User: This site on a bacterial acylphosphatase mixes tryptophans with acidic and basic side chains, across helix and strand. An antibody Fv has to cover oily surface without leaving nearby charges unpaired.

The target is: MCRRCLVSGRVQGVFFRASTQARAQELGVSGYARNLPDGRVEVLACGAETQVAALCDWLWRGPTYAKVEQVRCEPVDVAPPDTFTTT

The starting Fv is: VH: EVQLVESGAEVKKPGASVKVSCKASGYTSTSRFIHWVRQAPGQRLEWMGWILFSYGITKYSQKFQDRVTITRDTSASTAYMELSSLRSEDTAIYYCARGSGGGGGGGSGGGEYALHYWGQGTLVTVSS VL: QSALTQPASVSGSPGQSITISCTGTSSDIGGFNYVSWFQQHPGKAPKLMLYDVSKRPSGVSSRFSGSKSGNTASLTISGLQAEDEADYYCSSETVRYPLVFGGGTKLTVL

A model of the two together, with the target as the first chain:
């Protein structure tokens, strides 16, 4: 399954994408994390339901210096990538 | 077969606090957001807040943020809502609710996160 | 923040169709597709009838349908039955809160 999440707050310039990639790799979740022009981080998370849920829950915490204000996730029908990348 | 079972009815005096529990069972895969919603007699449903069970992260409505504390005990699969400085206007039925599916955002959207399951409600009566 | 606006009551006869409206703003119903509808019989917890504007949970009759246009969501109940007599609440995600409810609509089946 795949989910697309939008993460708001102080989430750029704080290693958010790299930390998300590390957590996704621990969970066996593929997808991507990328910065949006409006200051949010977009995360695609694909994998088993339990692992995708675990990553999505972690996005509410984020790395140490992030201040996550909102996470909005929704199901998306896309082909799962093989790995988790940052862009 | 997810079930949410709440603690029993309570009678409180103004100025006291109340703590309502919500025990979840039948989980097989999980959205772990537990929401608290209240309904005063003859009034609308009011969202009070939620807790993300795994991390204990909470969000509260502005109306209640000064008086509500939502906590959980992960080993008991139980969430708690404590409302302090009770007033007669706090007389209401207090519900816990959750979605049917996996984790994700804190909103009511998406089929897996819509509020599919509700506790039976806990009547809290505040009177002198 | 402001609640979603619903009519206080609606009535219909058995077999008829009725529609209950739920009006918000661009900051909730107009901006999100996360409208839910709940049925509540007296003394009972709310029951989810529709989510994501128009989707039915398992076990909910196809007589219940939903739509949205602009800032207004609608619940339509066709083939009214006596057991449909209840209070109905809409809800939406907003930019500020994960969840806000409408004021509720009492449906009376004649």
């Amino acid at each position: 399954m795949c989910r697309r999440c939008l993460v708001s707050g102080r989430v750029q310039g704080v290693f958010f994408r790299a930390s998300t990639q590390a957590r996704a790799q621990e969970l066996g979740v593929s997808g991507y994390a990328r910065n949006l022009p409006d200051g949010r981080v977009e995360v695609l998370a694909c994998g088993a339901e339990t692992q995708v849920a675990a990553l999505c829950d972690w996005l509410w915490r984020g790395p140490t210096y992030a201040k996550v204000e909102q996470v909005r996730c929704e199901p998306v029908d896309v082909a799962p990538p093989d790995t988790f990348t940052t862009t | 077969e997810v079930q949410l079972v709440e603690s029993g009815a309570e009678v409180k005096k103004p100025g006291a606090s109340v703590k309502v529990s919500c025990k979840a069972s039948g989980y097989t895969s999980t959205s772990r957001f537990i929401h608290w919603v209240r309904q005063a007699p003859g009034q609308r449903l009011e969202w009070m807040g939620w807790i993300l069970f795994s991390y204990g992260i909470t969000k509260y409505s502005q109306k209640f943020q000064d008086r509500v504390t939502i906590t959980r005990d992960t080993s008991a699969s139980t969430a708690y809502m404590e409302l302090s400085s009770l007033r007669s206007e706090d007389t209401a039925i207090y519900y816990c609710a959750r979605g049917s599916g996996g984790g994700g955002g804190g909103g009511s959207g998406g089929g897996e996160y819509a509020l599919h399951y509700w506790g039976q409600g806990t009547l809290v009566t505040v009177s002198s | 923040q402001s609640a979603l606006t619903q009519p206080a009551s609606v009535s219909g006869s058995p077999g008829q169709s009725i529609t209950i409206s739920c009006t918000g703003t661009s900051s909730d119903i107009g901006g999100f597709n996360y409208v839910s509808w709940f049925q509540q019989h007296p003394g009972k917890a709310p029951k989810l009838m529709l989510y994501d504007v128009s989707k039915r949970p398992s076990g909910v009759s196809s007589r219940f349908s939903g739509s949205k246009s602009g800032n207004t969501a609608s619940l339509t109940i066709s083939g009214l039955q006596a057991e449909d007599e209840a209070d109905y609440y809409c809800s939406s995600e907003t930019v500020r809160y994960p969840l806000v409810f409408g004021g509720g609509t009492k449906l009376t089946v004649l």

Numbering runs sequentially along each chain. How does the Fv sit?

Expert: The structures and outcomes here are all computed, with each design judged at its interface, and nothing is measured. VH Phe33, Trp50, Leu52, Ile57 and Lys59 gather around the target's helical Trp60, while VH Arg32 pairs with target Asp57. VL meets a strand at target Arg72 and Glu74.

User: Could histidine in place of VH Tyr55, with asparagine in place of VH Gly103, boost binding?

Expert: No, predicted binding falls sharply. Tyr55 lies against target Asp57, Trp58 and Arg61, and Gly103 grazes Arg3 and Ala53. Histidine's smaller ring may cover that helix less well, but the variant has no reliable pose in which to check.

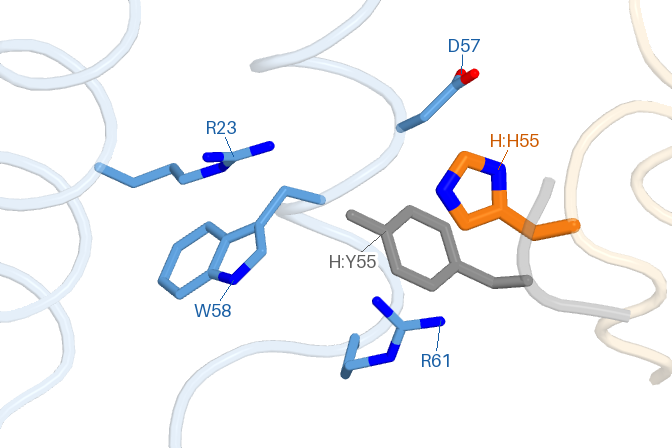
Histidine in place of VH Tyr55 near target Arg23, Asp57, Trp58 and Arg61, with the old side chain gray, the new orange and the target's residues blue. These views use one predicted model apiece and draw its polar contacts as dashes; some don't hold up in repeat predictions, and the text doesn't count them.

User: Do glycine in place of VH Ser29 and arginine in place of VH Leu52 reduce affinity?

Expert: Yes, predicted affinity drops steeply. Ser29 has no lasting contact, whereas Leu52 rests on target Asp57 and Trp60. A long, charged side chain may fit poorly there, though the changes come together and the new pose is uncertain.

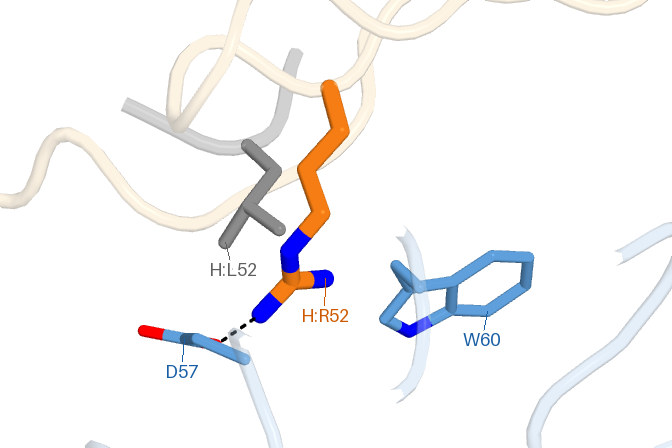
Arginine in place of VH Leu52, beside target Asp57 and Trp60.

User: Does phenylalanine in place of VH Tyr113 strengthen the hold?

Expert: Yes, modelled binding strengthens, making this the best design so far. The tyrosine only brushes target Arg3, and phenylalanine, lacking the hydroxyl, makes no consistent contact. The contacts do not explain the gain.

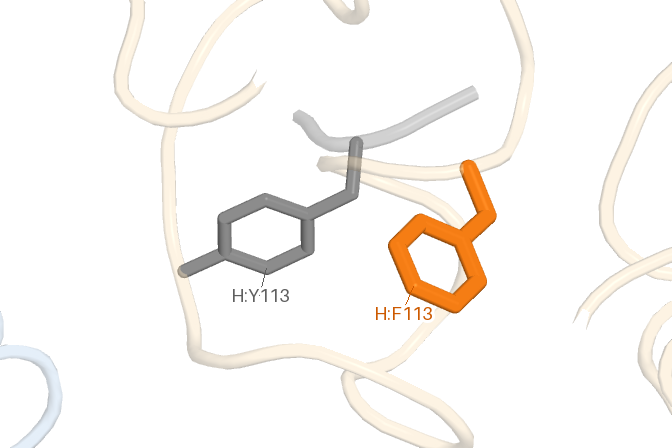
Phenylalanine in place of VH Tyr113, with the old binder laid onto the new pose and no target residue near enough to draw.

User: How does glutamine in place of VH Arg32, plus leucine in place of VL Val95, compare with the best design so far?

Expert: It falls short in predicted affinity. Neutral glutamine gives up arginine's packing and salt bridge with target Asp57, the likelier cause. Leucine stays peripheral, skimming Arg72 where valine skims both Gln70 and Arg72.

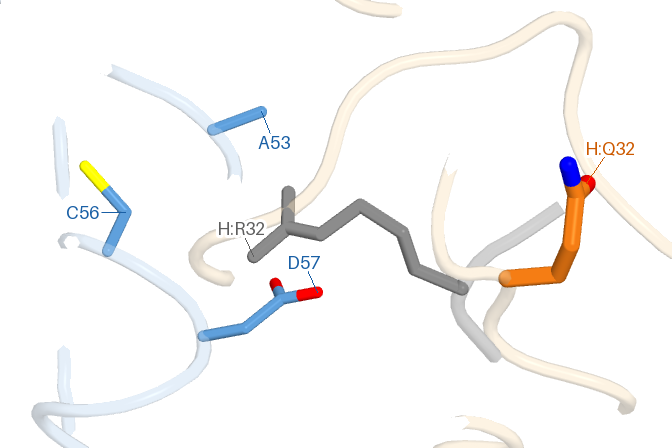
Glutamine in place of VH Arg32, near target Ala53, Cys56 and Asp57.

User: True or false: aspartate in place of VH Leu52 and alanine in place of VH Gly107 would cost binding.

Expert: True, much of the predicted binding is lost, and no dependable pose emerges. Gly107 lightly touches target Arg72, while aspartate would replace leucine's packing on Trp60 with a negative charge beside Asp57. Position 52 may dislike either charge, although neither appears alone.

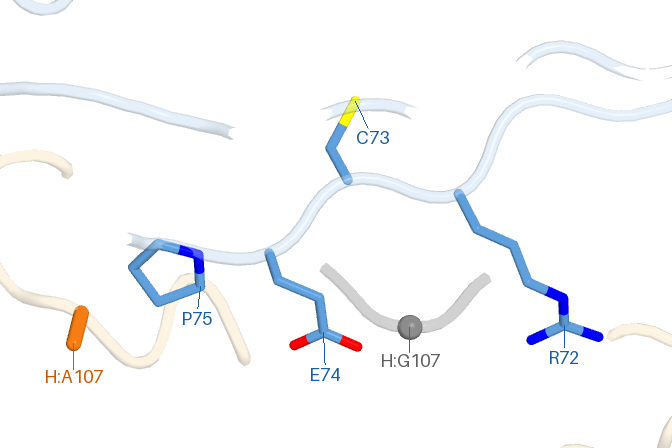
Alanine in place of VH Gly107, laid onto the earlier design's pose near target Arg72, Cys73, Glu74 and Pro75.

User: Where does threonine in place of VH Ile57, with tyrosine in place of VL Phe32, land?

Expert: Far below the best design so far, as computed. Isoleucine covers target Trp60 and Arg61, but the smaller, polar threonine only grazes Trp60, which probably matters. Tyrosine keeps phenylalanine's contact with Arg72, and a new hydrogen bond from VH Tyr55 to target Arg23 does not compensate.

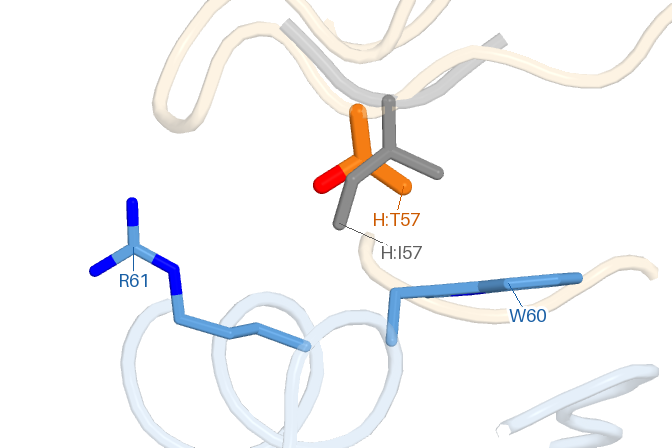
Threonine in place of VH Ile57, beside target Trp60 and Arg61.

User: Could methionine in place of VL Glu93 and histidine in place of VL Val95 improve binding?

Expert: No, they are expected to reduce it. Methionine cannot keep glutamate's salt bridge to target Arg72 and merely brushes Gln70. Histidine loses valine's light contacts, and the backbone hydrogen bond from VL Thr94 to Arg72 disappears. That arginine seems to need its polar partners.

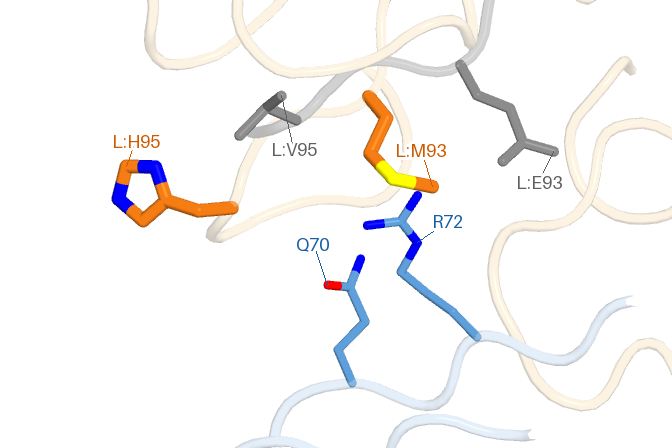
Methionine in place of VL Glu93 and histidine in place of VL Val95, near target Gln70 and Arg72.

User: Do threonine in place of VH Ile57 and leucine in place of VH Gly105 lower affinity?

Expert: Yes, in the prediction they do. Glycine skims target Val71, Arg72 and Cys73, whereas leucine settles against Arg3, Ala53 and Cys56. Threonine again loosens contact with Trp60 and Arg61, which may outweigh the new packing.

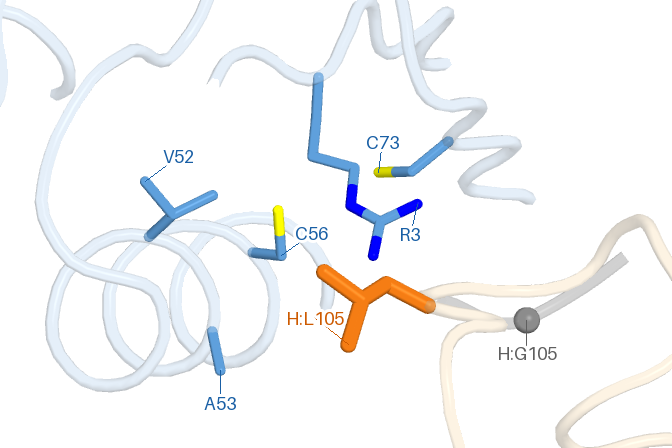
Leucine in place of VH Gly105 near target Arg3, Val52, Ala53, Cys56 and Cys73, with the old binder laid onto the new pose.

User: Does valine in place of VH Ile57 tighten the grip?

Expert: No, predicted binding stays roughly where it is, and isoleucine stays. Valine, one carbon shorter, no longer packs against target Arg61 but keeps a hydrocarbon surface on Trp60, which seems enough in this design.

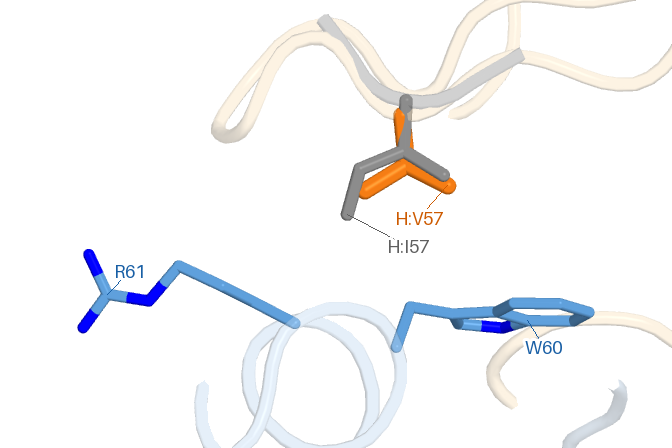
Valine in place of VH Ile57, beside target Trp60 and Arg61.

User: How does lysine in place of VH Gly105, with isoleucine in place of VL Val95, compare?

Expert: Its computed affinity falls short. Both new residues lose their predecessors' light contacts with the target strand around Arg72, although VL Tyr34 now leans on that arginine. Lysine may be unwelcome near basic residues, but its effect is not isolated.

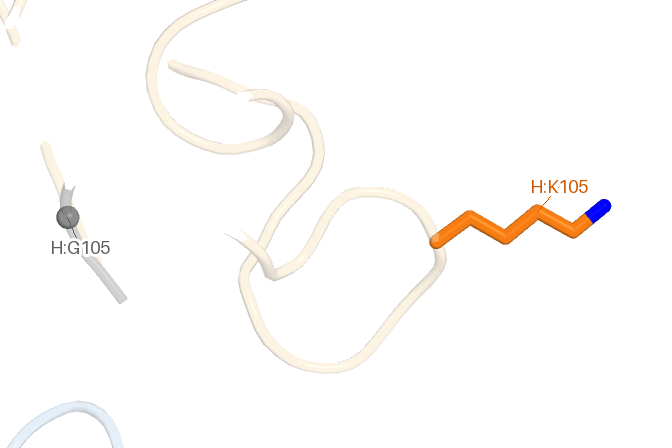
Lysine in place of VH Gly105, with the old binder laid onto the new pose and no target residue within drawing range.

User: True or false: leucine in place of VL Phe32 and asparagine in place of VL Val95 would sacrifice binding.

Expert: False; predicted binding rises, and both join VH Phe113 in the best design so far. Leucine lies against target Arg72 as phenylalanine does, and asparagine brushes Gln70 and Arg72 as valine does. Such similar contacts leave the gain unexplained.

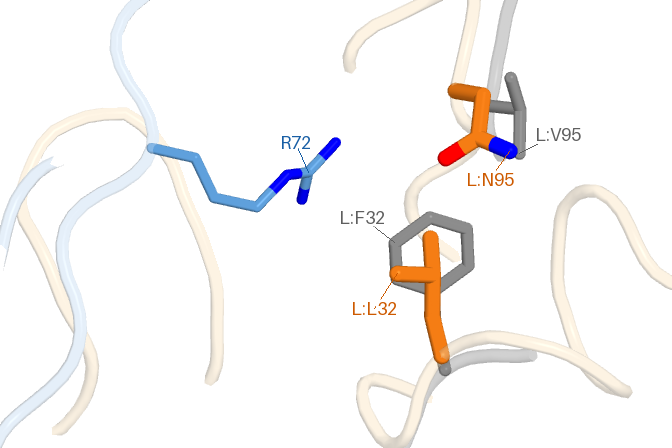
Asparagine in place of VL Val95 and leucine in place of VL Phe32, around target Arg72.

User: Where does tyrosine in place of VL Leu32, plus leucine in place of VL Tyr34, land?

Expert: Below the best design so far in modelled binding. Position 32 still meets target Arg72. Tyr34, however, packs against and hydrogen-bonds to Glu74, while leucine has no hydroxyl and only grazes Arg72. That lost pairing is the plausible cost.

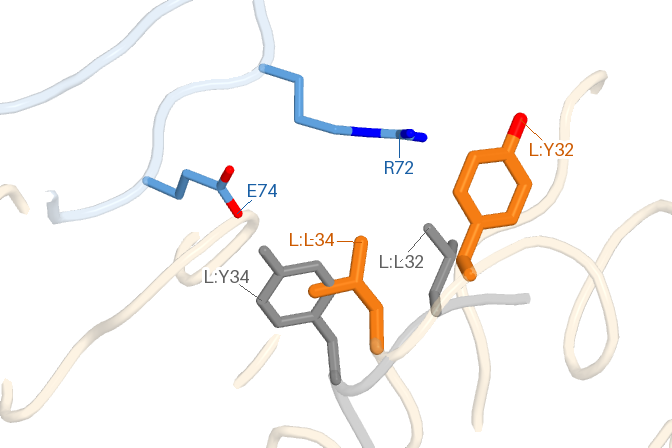
Leucine in place of VL Tyr34 and tyrosine in place of VL Leu32, near target Arg72 and Glu74.

User: Could aspartate in place of VH Gly102 and phenylalanine in place of VL Leu32 boost binding?

Expert: Yes, the prediction improves, and this becomes the best design so far. Glycine brushes target Arg3 and Glu49, and aspartate sits near Glu49, ordinarily a repulsive arrangement. Yet the loop gains backbone hydrogen bonds, from VH Gly105 to target Arg3 and VH Gly107 to target Cys73, so it may be better seated. VH Arg32 gains packing on target Asp57, while VH Ser54 loses its hydrogen bond there. The restored phenylalanine still rests on Arg72, and neither change can take sole credit.

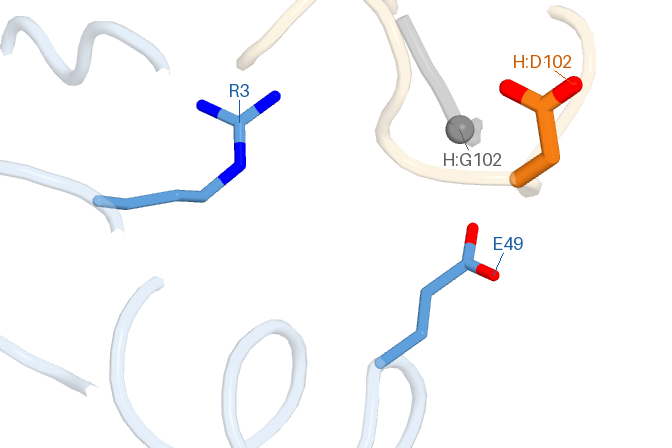
Aspartate in place of VH Gly102, near target Arg3 and Glu49.

User: Do valine in place of VH Ile57 and asparagine in place of VL Asp28 reduce affinity?

Expert: Yes, predicted affinity declines. Position 28 makes no regular contact with either side chain, while valine keeps target Trp60 but gives up packing on Arg61.

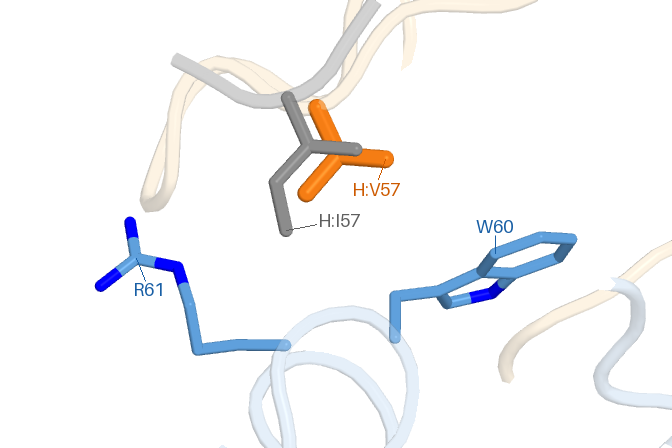
Valine in place of VH Ile57, shown with target Trp60 and Arg61.

User: Does valine in place of VH Ile57, on its own, strengthen this design's hold?

Expert: No, modelled binding gets weaker, so valine alone is enough for a loss. Here it only skims target Trp60 and Arg61. Given its earlier neutral result, the value of isoleucine's extra reach appears to depend on the rest of the binder.

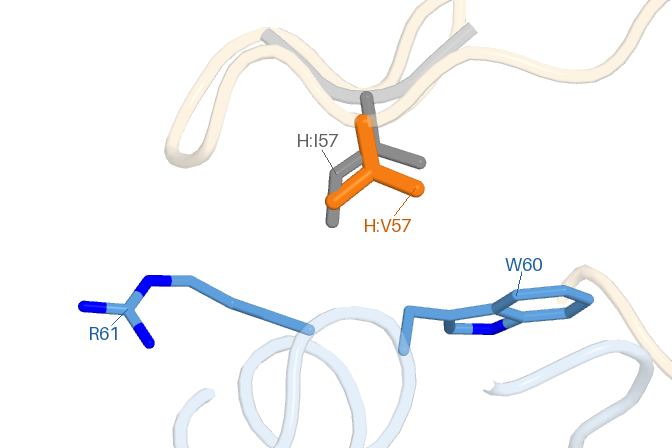
Valine in place of VH Ile57, next to target Trp60 and Arg61.

User: How does valine in place of VH Gly107 compare?

Expert: It falls short in expected affinity. Valine adds packing on target Arg72, but glycine's backbone hydrogen bond with Cys73 goes, as does the one from VH Gly105 to target Arg3. A branched side chain probably keeps the loop from lying close along the strand.

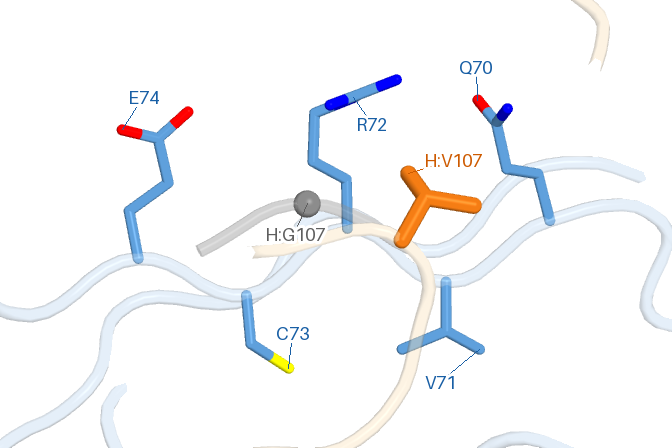
Valine in place of VH Gly107, beside the target strand from Gln70 to Glu74.

User: True or false: tyrosine in place of VH Phe33 and phenylalanine in place of VH Tyr55 would cost binding.

Expert: True, the predicted loss is large. Tyr33 hydrogen-bonds to target Trp60 where phenylalanine packs. Phe55 keeps its contacts with Asp57, Trp58 and Arg61 and adds a backbone hydrogen bond to Arg61. However, VH Gly105 and Gly107 lose their bonds to the target, suggesting that local gains unsettle the loop.

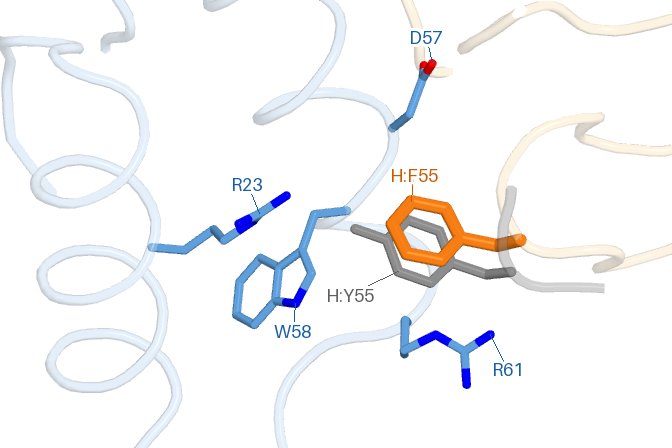
Phenylalanine in place of VH Tyr55, near target Arg23, Asp57, Trp58 and Arg61.

User: Where does tyrosine in place of VH Lys59, with arginine in place of VH Asp102, land?

Expert: Far below the best design so far, by prediction. Arginine turns the like-charge encounter with target Glu49 into a salt bridge, but tyrosine loses lysine's hydrogen bond to the Glu69 backbone, and the same two glycine bonds vanish. Those losses apparently outweigh the charge pair.

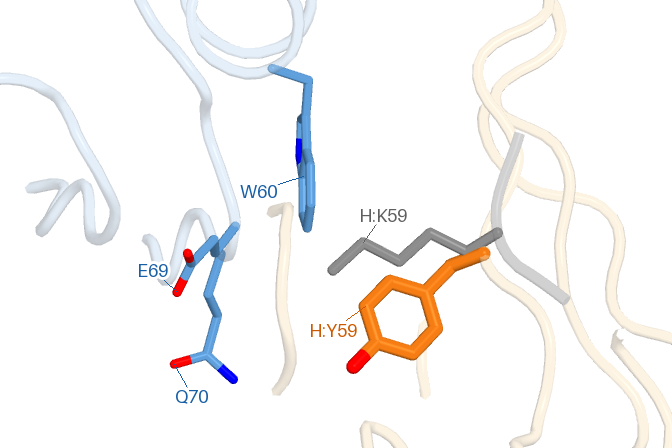
Tyrosine in place of VH Lys59, near target Trp60, Glu69 and Gln70.

User: Which design is best overall?

Expert: The one with phenylalanine in place of VH Tyr113, aspartate in place of VH Gly102 and asparagine in place of VL Val95, with VL Phe32 restored. Its predicted binding is far better than the starting design's, and its interface is confidently modelled.

Its sequence is: VH: EVQLVESGAEVKKPGASVKVSCKASGYTSTSRFIHWVRQAPGQRLEWMGWILFSYGITKYSQKFQDRVTITRDTSASTAYMELSSLRSEDTAIYYCARGSGDGGGGGSGGGEFALHYWGQGTLVTVSS VL: QSALTQPASVSGSPGQSITISCTGTSSDIGGFNYVSWFQQHPGKAPKLMLYDVSKRPSGVSSRFSGSKSGNTASLTISGLQAEDEADYYCSSETNRYPLVFGGGTKLTVL

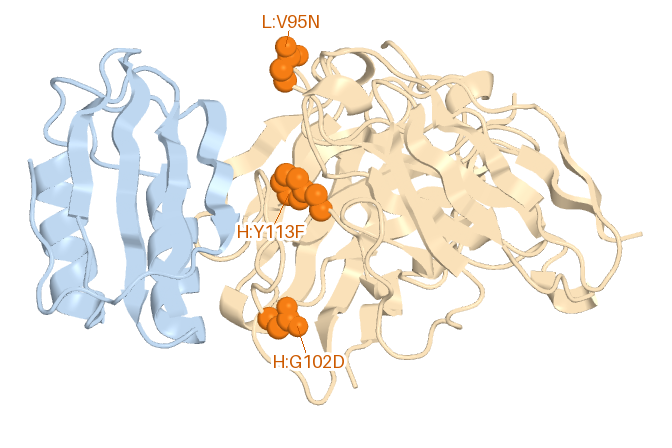
The whole final complex, with the target pale blue, the binder pale orange and side chains that differ from the start as orange spheres.

User: What does this target want from a binder?

Expert: The predictions favor hydrophobic cover for target Trp60 and its helix, from VH Phe33, Trp50, Leu52, Tyr55 and Ile57. Around it they favor specific polar partners: VH Arg32 for target Asp57, VH Lys59 for the Glu69 backbone, VL Glu93 for Arg72 and VL Tyr34 for Glu74. Phenylalanine or leucine at VL 32 can lie against Arg72. They also favor glycines at VH 103, 105 and 107, whose backbones bond to target Arg3 and Cys73.

They disfavor bulk at VH 107 and shortening VH Ile57. On the weaker evidence of paired changes, they also disfavor charge at VH 52, removing those polar partners, and gaining a salt bridge or hydrogen bond at the expense of the loop's backbone contacts.